Side-chain changes in an antibody Fv directed at a MafI family immunity protein

The starting design was an antibody Fv modelled against a largely helical, acidic surface of a MafI family immunity protein from Thermomonosporaceae. All structures and outcomes here were predictions, and experiments might show otherwise.

Target sequence: MNLFRTHEDYIELRRWESRLAALLESLADRLDIAEREDAAEYLAHGESGLLIEFVADWIGEDERPITDEERAVLLALAGELDEQVRDRVARSLSPPGGAGGL

Starting design: VH: QVQLQQSGPRLVRPSQTLSLTCAISGDSVTKYLVAWSWIRQSPSRGLEWLGRTSYYIRWYDDYAVSVKSRITVNPDTSRNQFTLQLNSVTPEDTALYYCARQSRGRKEGRHAFAYWGQGTLVTVSS VL: QSALTQPASVSGSPGQSITISCTGTSSVNIEVAGVSWYQQHPDKAPKVLLYEDSTRASGVSSRFSGSKSGNTASLTISGLQAEDQADYHCSSYPNPFSQVFGGGTKLTVL

Computed backbone of the complex, before any changes:
């Protein structure tokens, strides 16, 4: 059973998902075809939460360019799910051996 | 080191429920960016992925269409294990059953199975 | 039968190179979905060799290499050795919610 069936929970989830969709549009030219197809499937099938970590891995492991604004949105979306997810995303987005990253 | 140890009965009668357990050491069943899968192998079908469970805030399950109406994969966080239940078995469910940890992120390959249990041969026979 | 097509068997002599193919079917397009490869010796669980088409898993010899062209992935074993005699399986996914395997290839080292 879905434990998040209150009206308020539903509105918050929809808004969160809209922000993720907007972020993915901003990142579209940094994702390959397979990644964009997978992202669309995750969004359509309710696995948006896991998609956040996939996006961070796709960007971070290849050191793809990401703006400060895009980074901030990704971290905010992750943190609204779970602080451990935010910490993982922050590490994934930090360059290896670079300043400020964990 | 991550290790997966399987247990469960080796003989099941037709129409009953096949139940197998996979105990995890060196990792947590609630680890993010992995899935806990069951795969079976028979001479006629080769390797066949059956289903998985993944933890992210809540549990997400995915099942192969061929068994979707009969399968459940259950996590047990208190024992750090996960189980396979396959209902209404027939002799066609006779196979060597494996549990495996599947990557859901890029580490160790998206969708790849880097850790496997030892296997349990289950015979479904009258 | 299998969602991915592999030859049933291949053979080679020690020191030679052999290639095992894995081709998507009409129901499974592997052109963009990553392919992983597994080695399985008799009475043993499969062991991952490659993932994402060509990336070697930790501890896997550089004699194993992978490539993909269109809807066909290939595993190449160079410098063939007796211990390479095993079954080889490819795997990929038609969508991110499911997995499929090839039918398997028996490699015989002559």
């Amino acid at each position: 059973m879905n434990l998040f069936r209150t009206h308020e929970d539903y509105i918050e989830l929809r808004r969160w998902e809209s922000r993720l969709a907007a972020l993915l549009e901003s990142l579209a030219d940094r994702l390959d075809i397979a990644e964009r197809e997978d992202a669309a499937e995750y969004l359509a099938h309710g696995e948006s939460g896991l998609l956040i970590e996939f996006v961070a891995d796709w960007i971070g492991e290849d050191e793809r360019p990401i703006t400060d604004e895009e980074r901030a949105v990704l971290l905010a979306l992750a943190g609204e799910l779970d602080e451990q997810v935010r910490d993982r995303v922050a590490r994934s987005l930090s360059p290896p051996g670079g300043a400020g990253g964990l | 080191q991550v290790q997966l140890q399987q247990s469960g009965p080796r003989l099941v009668r037709p129409s009953q429920t096949l139940s197998l357990t996979c105990a995890i050491s060196g990792d947590s069943v609630t680890k993010y960016l992995v899935a806990w899968s069951w795969i079976r192998q028979s001479p006629s079908r080769g390797l066949e992925w059956l289903g998985r469970t993944s933890y992210y805030i809540r549990w997400y399950d995915d099942y192969a269409v061929s068994v979707k109406s009969r399968i459940t994969v259950n996590p047990d966080t208190s024992r750090n294990q996960f189980t396979l239940q396959l209902n209404s078995v027939t002799p066609e469910d006779t196979a060597l059953y494996y549990c495996a940890r599947q990557s859901r992120g890029r580490k160790e390959g998206r969708h790849a199975f880097a850790y496997w249990g030892q296997g349990t041969l289950v015979t479904v026979s009258s | 039968q299998s969602a991915l097509t592999q030859p049933a068997s291949v053979s080679g002599s020690p020191g030679q190179s052999i290639t095992i193919s894995c081709t998507g079917t009409s129901s499974v397009n592997i052109e963009v979905a990553g392919v992983s490869w597994y080695q399985q010796h008799p009475d043993k669980a499969p062991k991952v060799l490659l993932y994402e088409d060509s990336t070697r898993a930790s501890g896997v010899s550089s004699r194993f290499s992978g490539s993909k062209s269109g809807n066909t992935a290939s595993l190449t074993i160079s410098g063939l050795q007796a211990e390479d005699q095993a079954d080889y399986h490819c795997s990929s996914y038609p969508n991110p919610f499911s997995q499929v395997f090839g039918g398997g290839t028996k490699l015989t080292v002559l």

Numbering is sequential along each chain; binder residues are marked VH or VL, and unmarked residues are the target's. VH Tyr56 in CDR-H2 rested on Leu50. In CDR-H3, VH Arg104 lay against Phe54, while VH Arg106 formed salt bridges with Glu35 and Asp62, near the similarly charged Arg64. VL Val32 in CDR-L1 met Ile33 and Ala34. In CDR-L3, VL Pro96 covered Asp38, Glu41 and Tyr42, and VL Phe97 contacted Glu41, Tyr42, His45 and Glu47.

The VH p.Leu33Phe variant, set against the starting design, was predicted to be a far weaker binder. The CDR-H1 leucine had only grazed Asp57 and Arg88, and the variant could not be placed reliably. A rigid ring may have needed more room than was available.

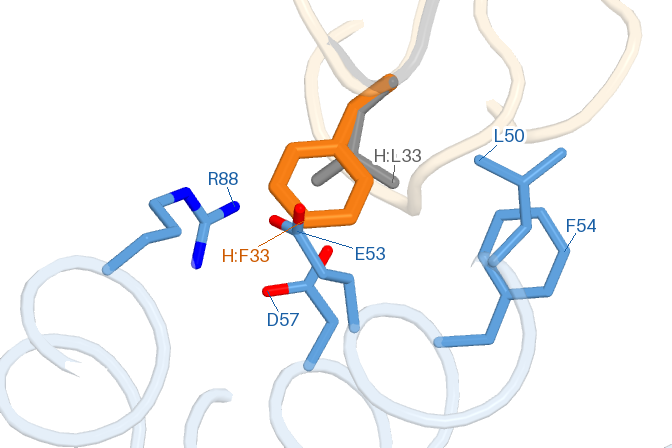
VH p.Leu33Phe overlaid on the earlier pose, with the old side chain gray, the new one orange, and target Leu50, Glu53, Phe54, Asp57 and Arg88 blue. Throughout, dashed lines are the polar contacts of just the one model drawn; the text follows the consensus of the predictions, so the two can differ.

For the binder carrying VH p.Leu33Tyr, modelled association was strongly disfavored relative to the running best. A hydroxyl could in principle have bonded to Asp57 or Arg88, but no dependable pose emerged, again suggesting a poor fit for aromatic bulk.

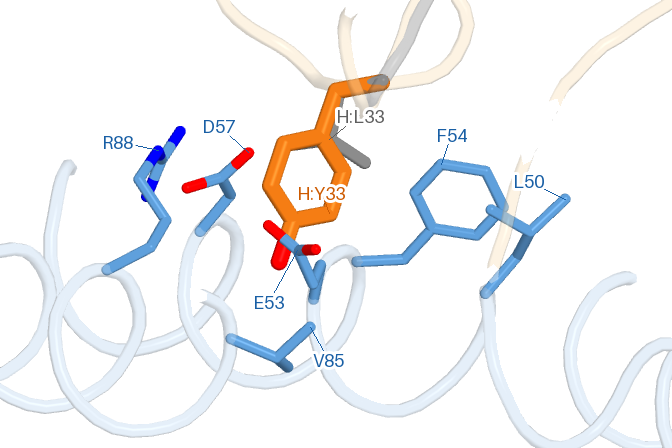
VH p.Leu33Tyr overlaid on the earlier pose, near target Phe54, Asp57 and Arg88.

For the VL p.Pro96Phe variant, predicted binding deteriorated sharply. Proline had sat against the helical residues Asp38, Glu41 and Tyr42, whereas the variant's placement was uncertain. Phenylalanine adds bulk and removes proline's backbone restraint, and either could have unsettled CDR-L3.

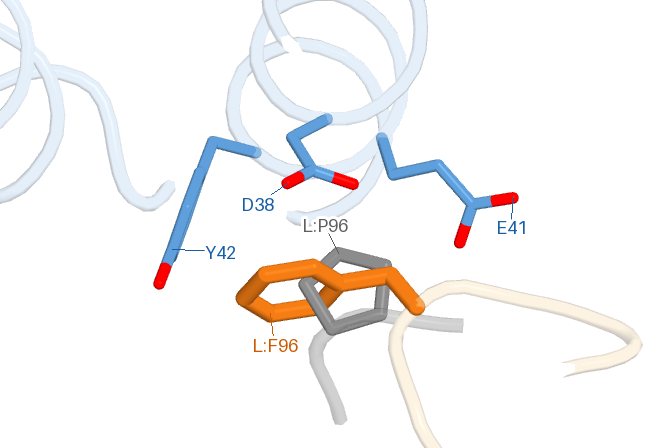
VL p.Pro96Phe with target Asp38, Glu41 and Tyr42.

The VH p.Tyr32Phe variant was computed to be a weaker binder than the running best. This CDR-H1 tyrosine had just brushed Glu53, and without its hydroxyl the binding mode was unresolved. A polar role was possible, although so slight a contact explained little.

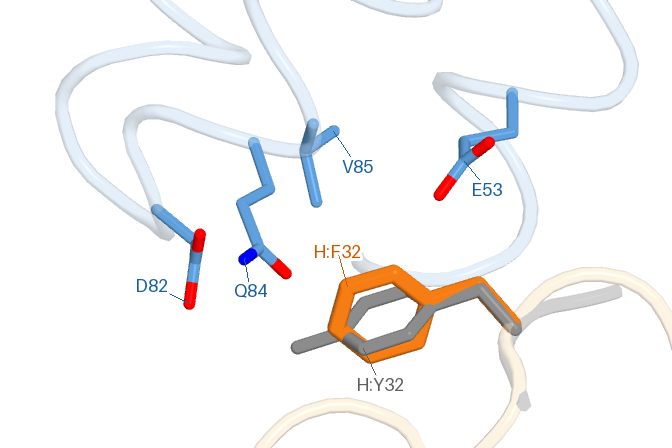
VH p.Tyr32Phe overlaid on the earlier pose, near target Glu53, Asp82, Gln84 and Val85.

With VL p.Phe97Leu, predicted association was heavily disfavored relative to the running best. The ring had lain against Glu41, Tyr42, His45 and Glu47, and leucine yielded no trustworthy arrangement. Hydrophobicity alone seemed insufficient where a broad, flat face could meet the target's own rings.

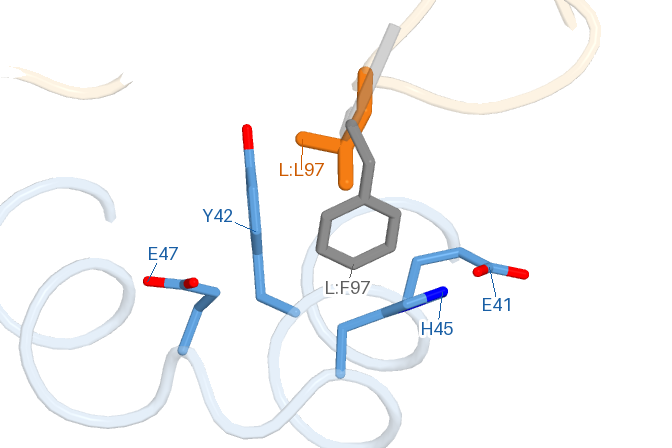
VL p.Phe97Leu with target Glu41, Tyr42, His45 and Glu47.

For the VH p.Arg110Trp variant, binding was expected to deteriorate greatly. The CDR-H3 arginine had made only glancing contact with Glu35 and Trp58, and the variant had no well-defined pose. Losing a positive charge near an acidic surface may have mattered, as may the indole's bulk.

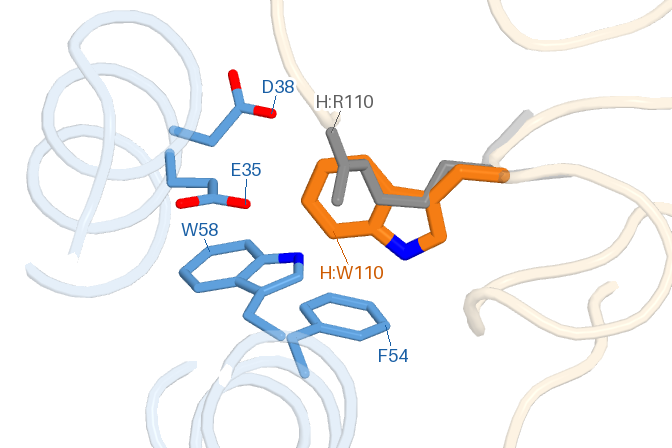
VH p.Arg110Trp overlaid on the earlier pose, near target Glu35, Asp38, Phe54 and Trp58.

The VL p.Pro96Leu variant, set against the running best, was a much weaker predicted binder. No reliable pose replaced proline's fit against Asp38, Glu41 and Tyr42. Since an aliphatic side chain also fared badly, proline's compact, constrained shape probably counted.

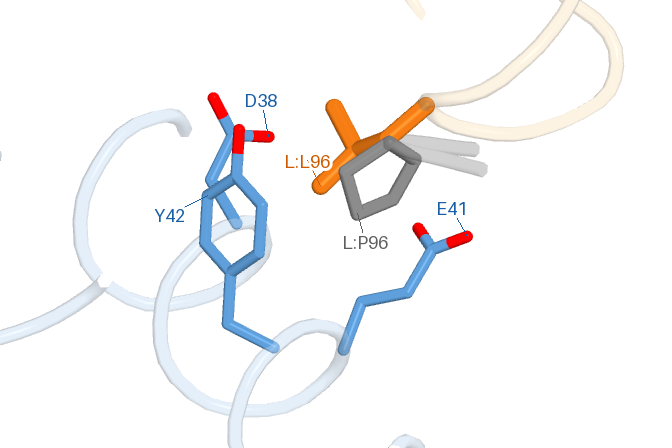
VL p.Pro96Leu with target Asp38, Glu41 and Tyr42.

For the binder carrying VH p.Arg104Phe, modelled association was favored over the running best, and the change was carried forward. Both side chains lay against Phe54, but an uncharged ring plausibly suited that hydrophobic partner better. Elsewhere, VH Tyr56 gained a hydrogen bond to Asp57.

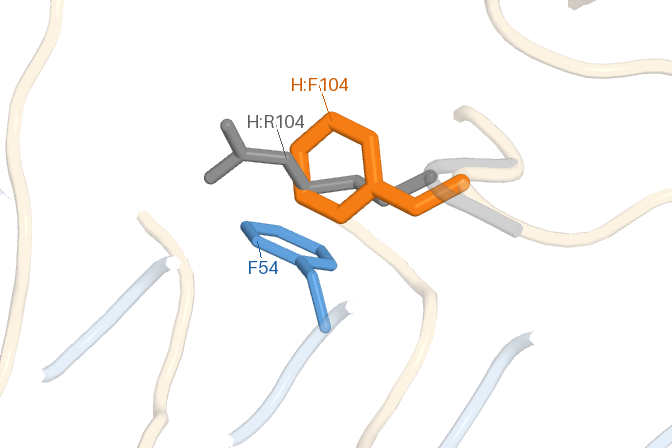
VH p.Arg104Phe beside target Phe54, with the earlier binder overlaid on the variant's pose.

When VH p.Leu33Phe was tried on this new background, predicted binding deteriorated severely. The leucine now rested on Asp57, and phenylalanine again left the complex poorly defined. The apparent intolerance of a ring thus held in both backgrounds.

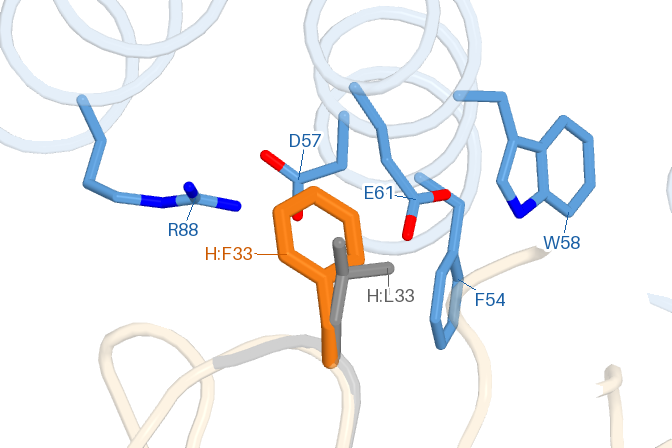
VH p.Leu33Phe overlaid on the earlier pose, near target Phe54, Asp57, Trp58, Glu61 and Arg88.

The VH p.Ile57Ser variant was predicted to be a stronger binder than the running best and took its place. In CDR-H2, isoleucine had leaned on Gln84 and Arg88, whereas serine formed a hydrogen bond with Glu53. A small hydroxyl-bearing residue apparently suited these polar surroundings better than a branched hydrocarbon.

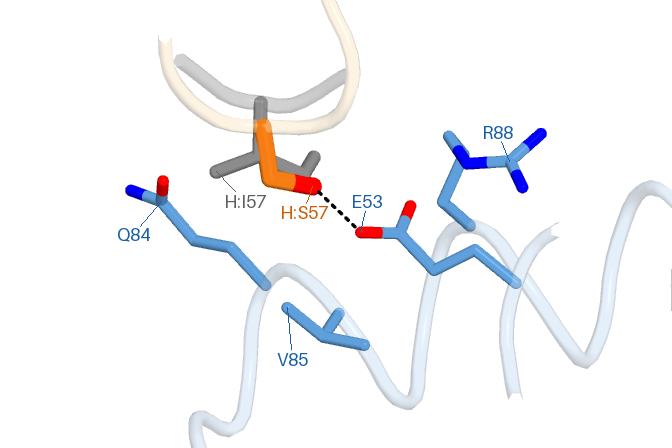
VH p.Ile57Ser with target Glu53, Gln84, Val85 and Arg88.

With VH p.Arg106Asn, computed association was strongly disfavored relative to the running best. Arginine had formed salt bridges with Asp32, Glu35 and Asp62. Asparagine kept a backbone hydrogen bond to Glu61 and made a hydrogen bond to Asp62, while VH Arg110 settled against Trp58. The short, neutral amide seemingly could not replace the salt bridges, even with the repulsion from Arg64 relieved.

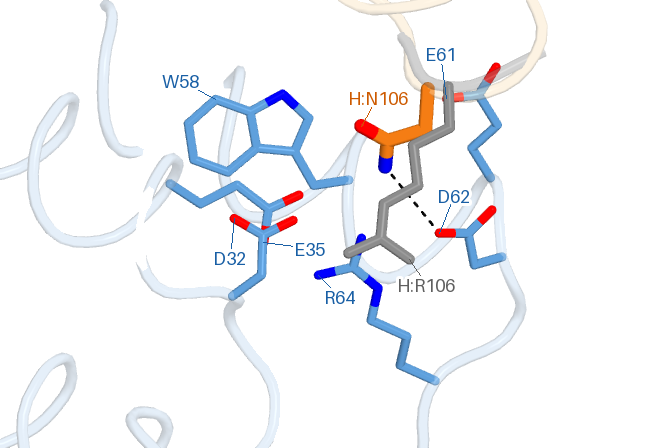
VH p.Arg106Asn with target Asp32, Glu35, Trp58, Glu61, Asp62 and Arg64.

For the VL p.Tyr93Phe variant, modelled binding deteriorated. The CDR-L3 tyrosine had skimmed Ala34 and Asp38, and phenylalanine skimmed only Asp38. VL Val32 lost its contact with Ala34, although VH Lys107 gained a hydrogen bond to the backbone of Glu61. The hydroxyl may have helped position the VL loops, but these mixed shifts gave no clear explanation.

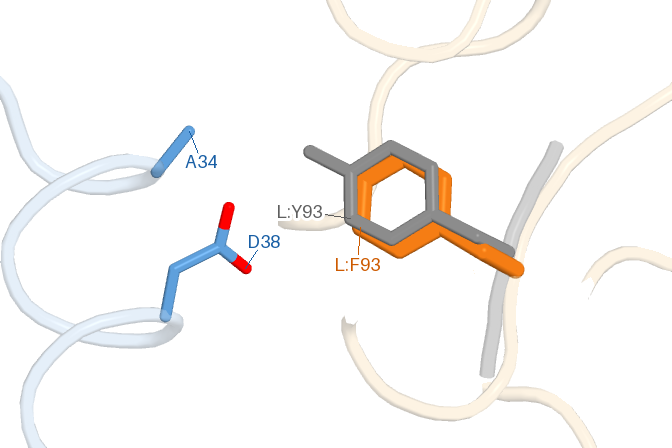
VL p.Tyr93Phe with target Ala34 and Asp38.

The VH p.Gly105His variant, set against the running best, was expected to be a far weaker binder. Glycine had scarcely reached Glu61, and the variant could not be positioned with confidence. CDR-H3 may have needed glycine's small size or backbone freedom between VH Phe104 and VH Arg106.

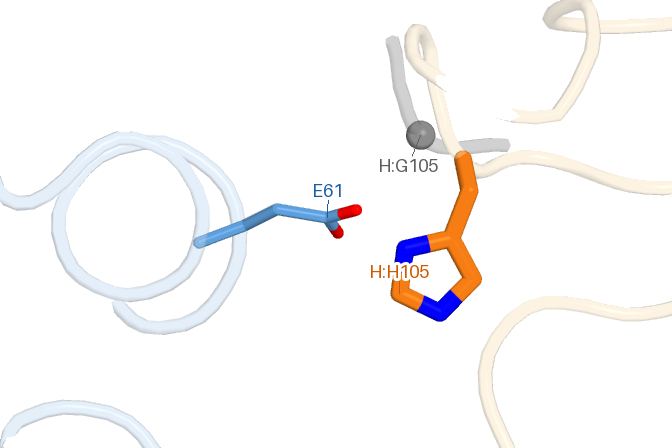
VH p.Gly105His with target Glu61.

For the binder carrying VL p.Ala33Arg, predicted association was favored over the running best, and the change was retained. The CDR-L1 alanine had made no lasting contact, whereas arginine formed salt bridges with the helical Glu37 and Asp38. These apparently outweighed the loss of packing between VH Arg110 and Glu35 and between VL Val32 and Ala34, and of a hydrogen bond from VH His111 to Asp38.

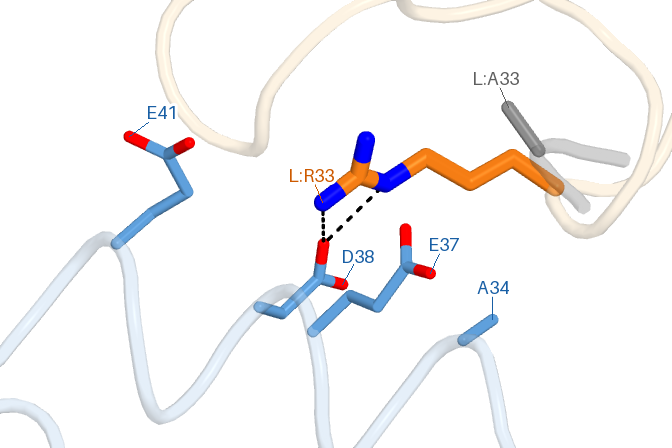
VL p.Ala33Arg with target Ala34, Glu37, Asp38 and Glu41.

For the VH p.Tyr56Phe variant, computed binding persisted essentially unchanged, and the running best kept its tyrosine. Phenylalanine still lay on Leu50, Glu53 and Phe54 but lacked the Arg88 contact and the hydrogen bond to Asp57, while VH Leu33 gained contact with Phe54. Either the ring supplied most of this position's value, or the new packing compensated.

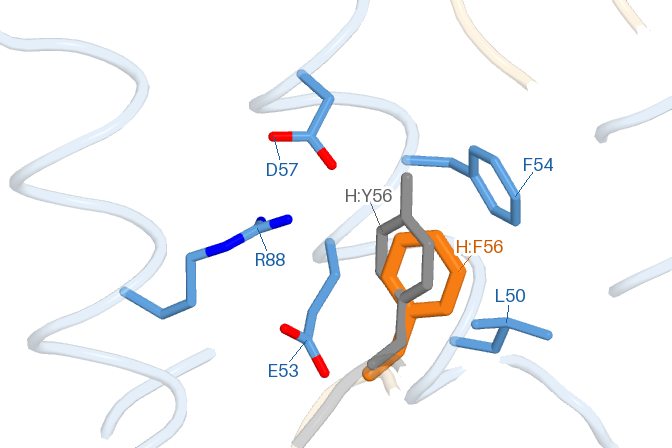
VH p.Tyr56Phe with target Leu50, Glu53, Phe54, Asp57 and Arg88.

The VL p.Pro96Lys variant was modelled as a much weaker binder than the running best. Lysine preserved the contacts with Asp38, Glu41 and Tyr42 and added a backbone hydrogen bond to Glu41, but it formed no salt bridge, and VL Phe97 lost contact with Tyr42. Like the earlier replacements, this suggested that proline held CDR-L3 in shape.

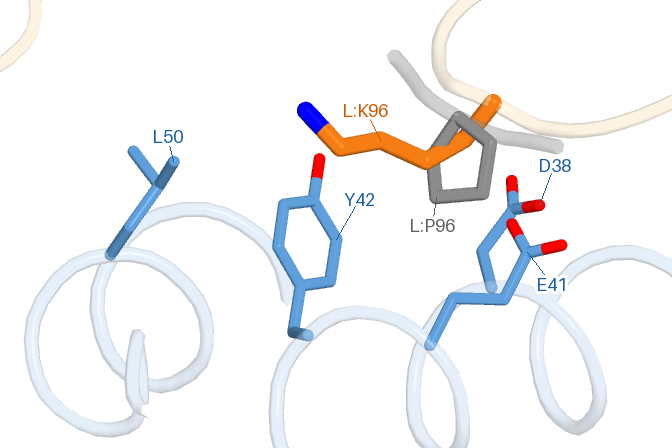
VL p.Pro96Lys with target Asp38, Glu41, Tyr42 and Leu50.

With VH p.Ser57Tyr, predicted association was greatly disfavored relative to the running best. Serine's hydrogen bond to Glu53 gave way to packing against Gly49, Leu81 and Val85, and VH Tyr56 lost its bond to Asp57. Tyrosine probably carried its hydroxyl too far out to stand in for serine, and its bulk may have shifted CDR-H2.

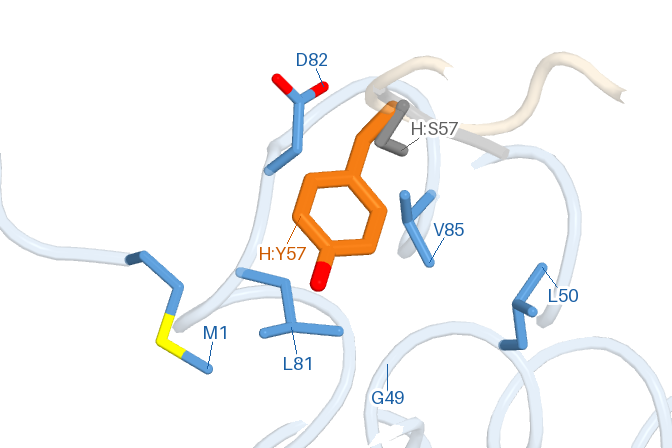
VH p.Ser57Tyr near target Gly49, Leu81 and Val85, with the earlier binder overlaid on the variant's pose.

The best design overall combined VH p.Arg104Phe, VH p.Ile57Ser and VL p.Ala33Arg. It ranked far above the starting design in predicted binding, and its interface was modelled with confidence.

Final design: VH: QVQLQQSGPRLVRPSQTLSLTCAISGDSVTKYLVAWSWIRQSPSRGLEWLGRTSYYSRWYDDYAVSVKSRITVNPDTSRNQFTLQLNSVTPEDTALYYCARQSFGRKEGRHAFAYWGQGTLVTVSS VL: QSALTQPASVSGSPGQSITISCTGTSSVNIEVRGVSWYQQHPDKAPKVLLYEDSTRASGVSSRFSGSKSGNTASLTISGLQAEDQADYHCSSYPNPFSQVFGGGTKLTVL

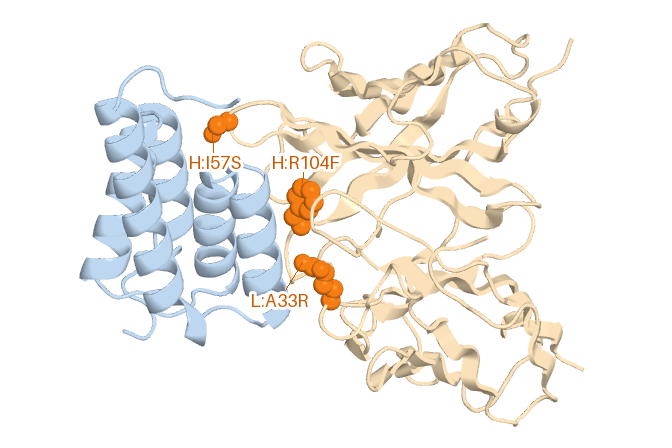
The final complex, with the target pale blue, the binder pale orange and side chains that differ from the start as orange spheres.

Taken together, the predictions favored long, positive side chains where they could reach the target's acidic clusters: VH Arg106 at Asp32, Glu35 and Asp62, VH Arg110 at Asp32 and Glu35, and VL Arg33 at Glu37 and Asp38. They favored aromatic rings over the less polar patches, with VH Phe104 on Phe54, tyrosine or phenylalanine at VH position 56 on Leu50 and Phe54, and VL Phe97 against Tyr42 and His45. Compact residues were preferred at VH Ser57, which bonded to Glu53, and at VH Gly105 and VL Pro96, which probably shaped their loops.

The predictions argued against aromatic bulk at VH positions 33, 57, 105 and 110, against losing the charge of VH Arg106, and against removing the hydroxyl of VH Tyr32 or VL Tyr93. Positive charge was not favored everywhere on this acidic surface, since VL position 96 preferred proline to every alternative tried, including lysine.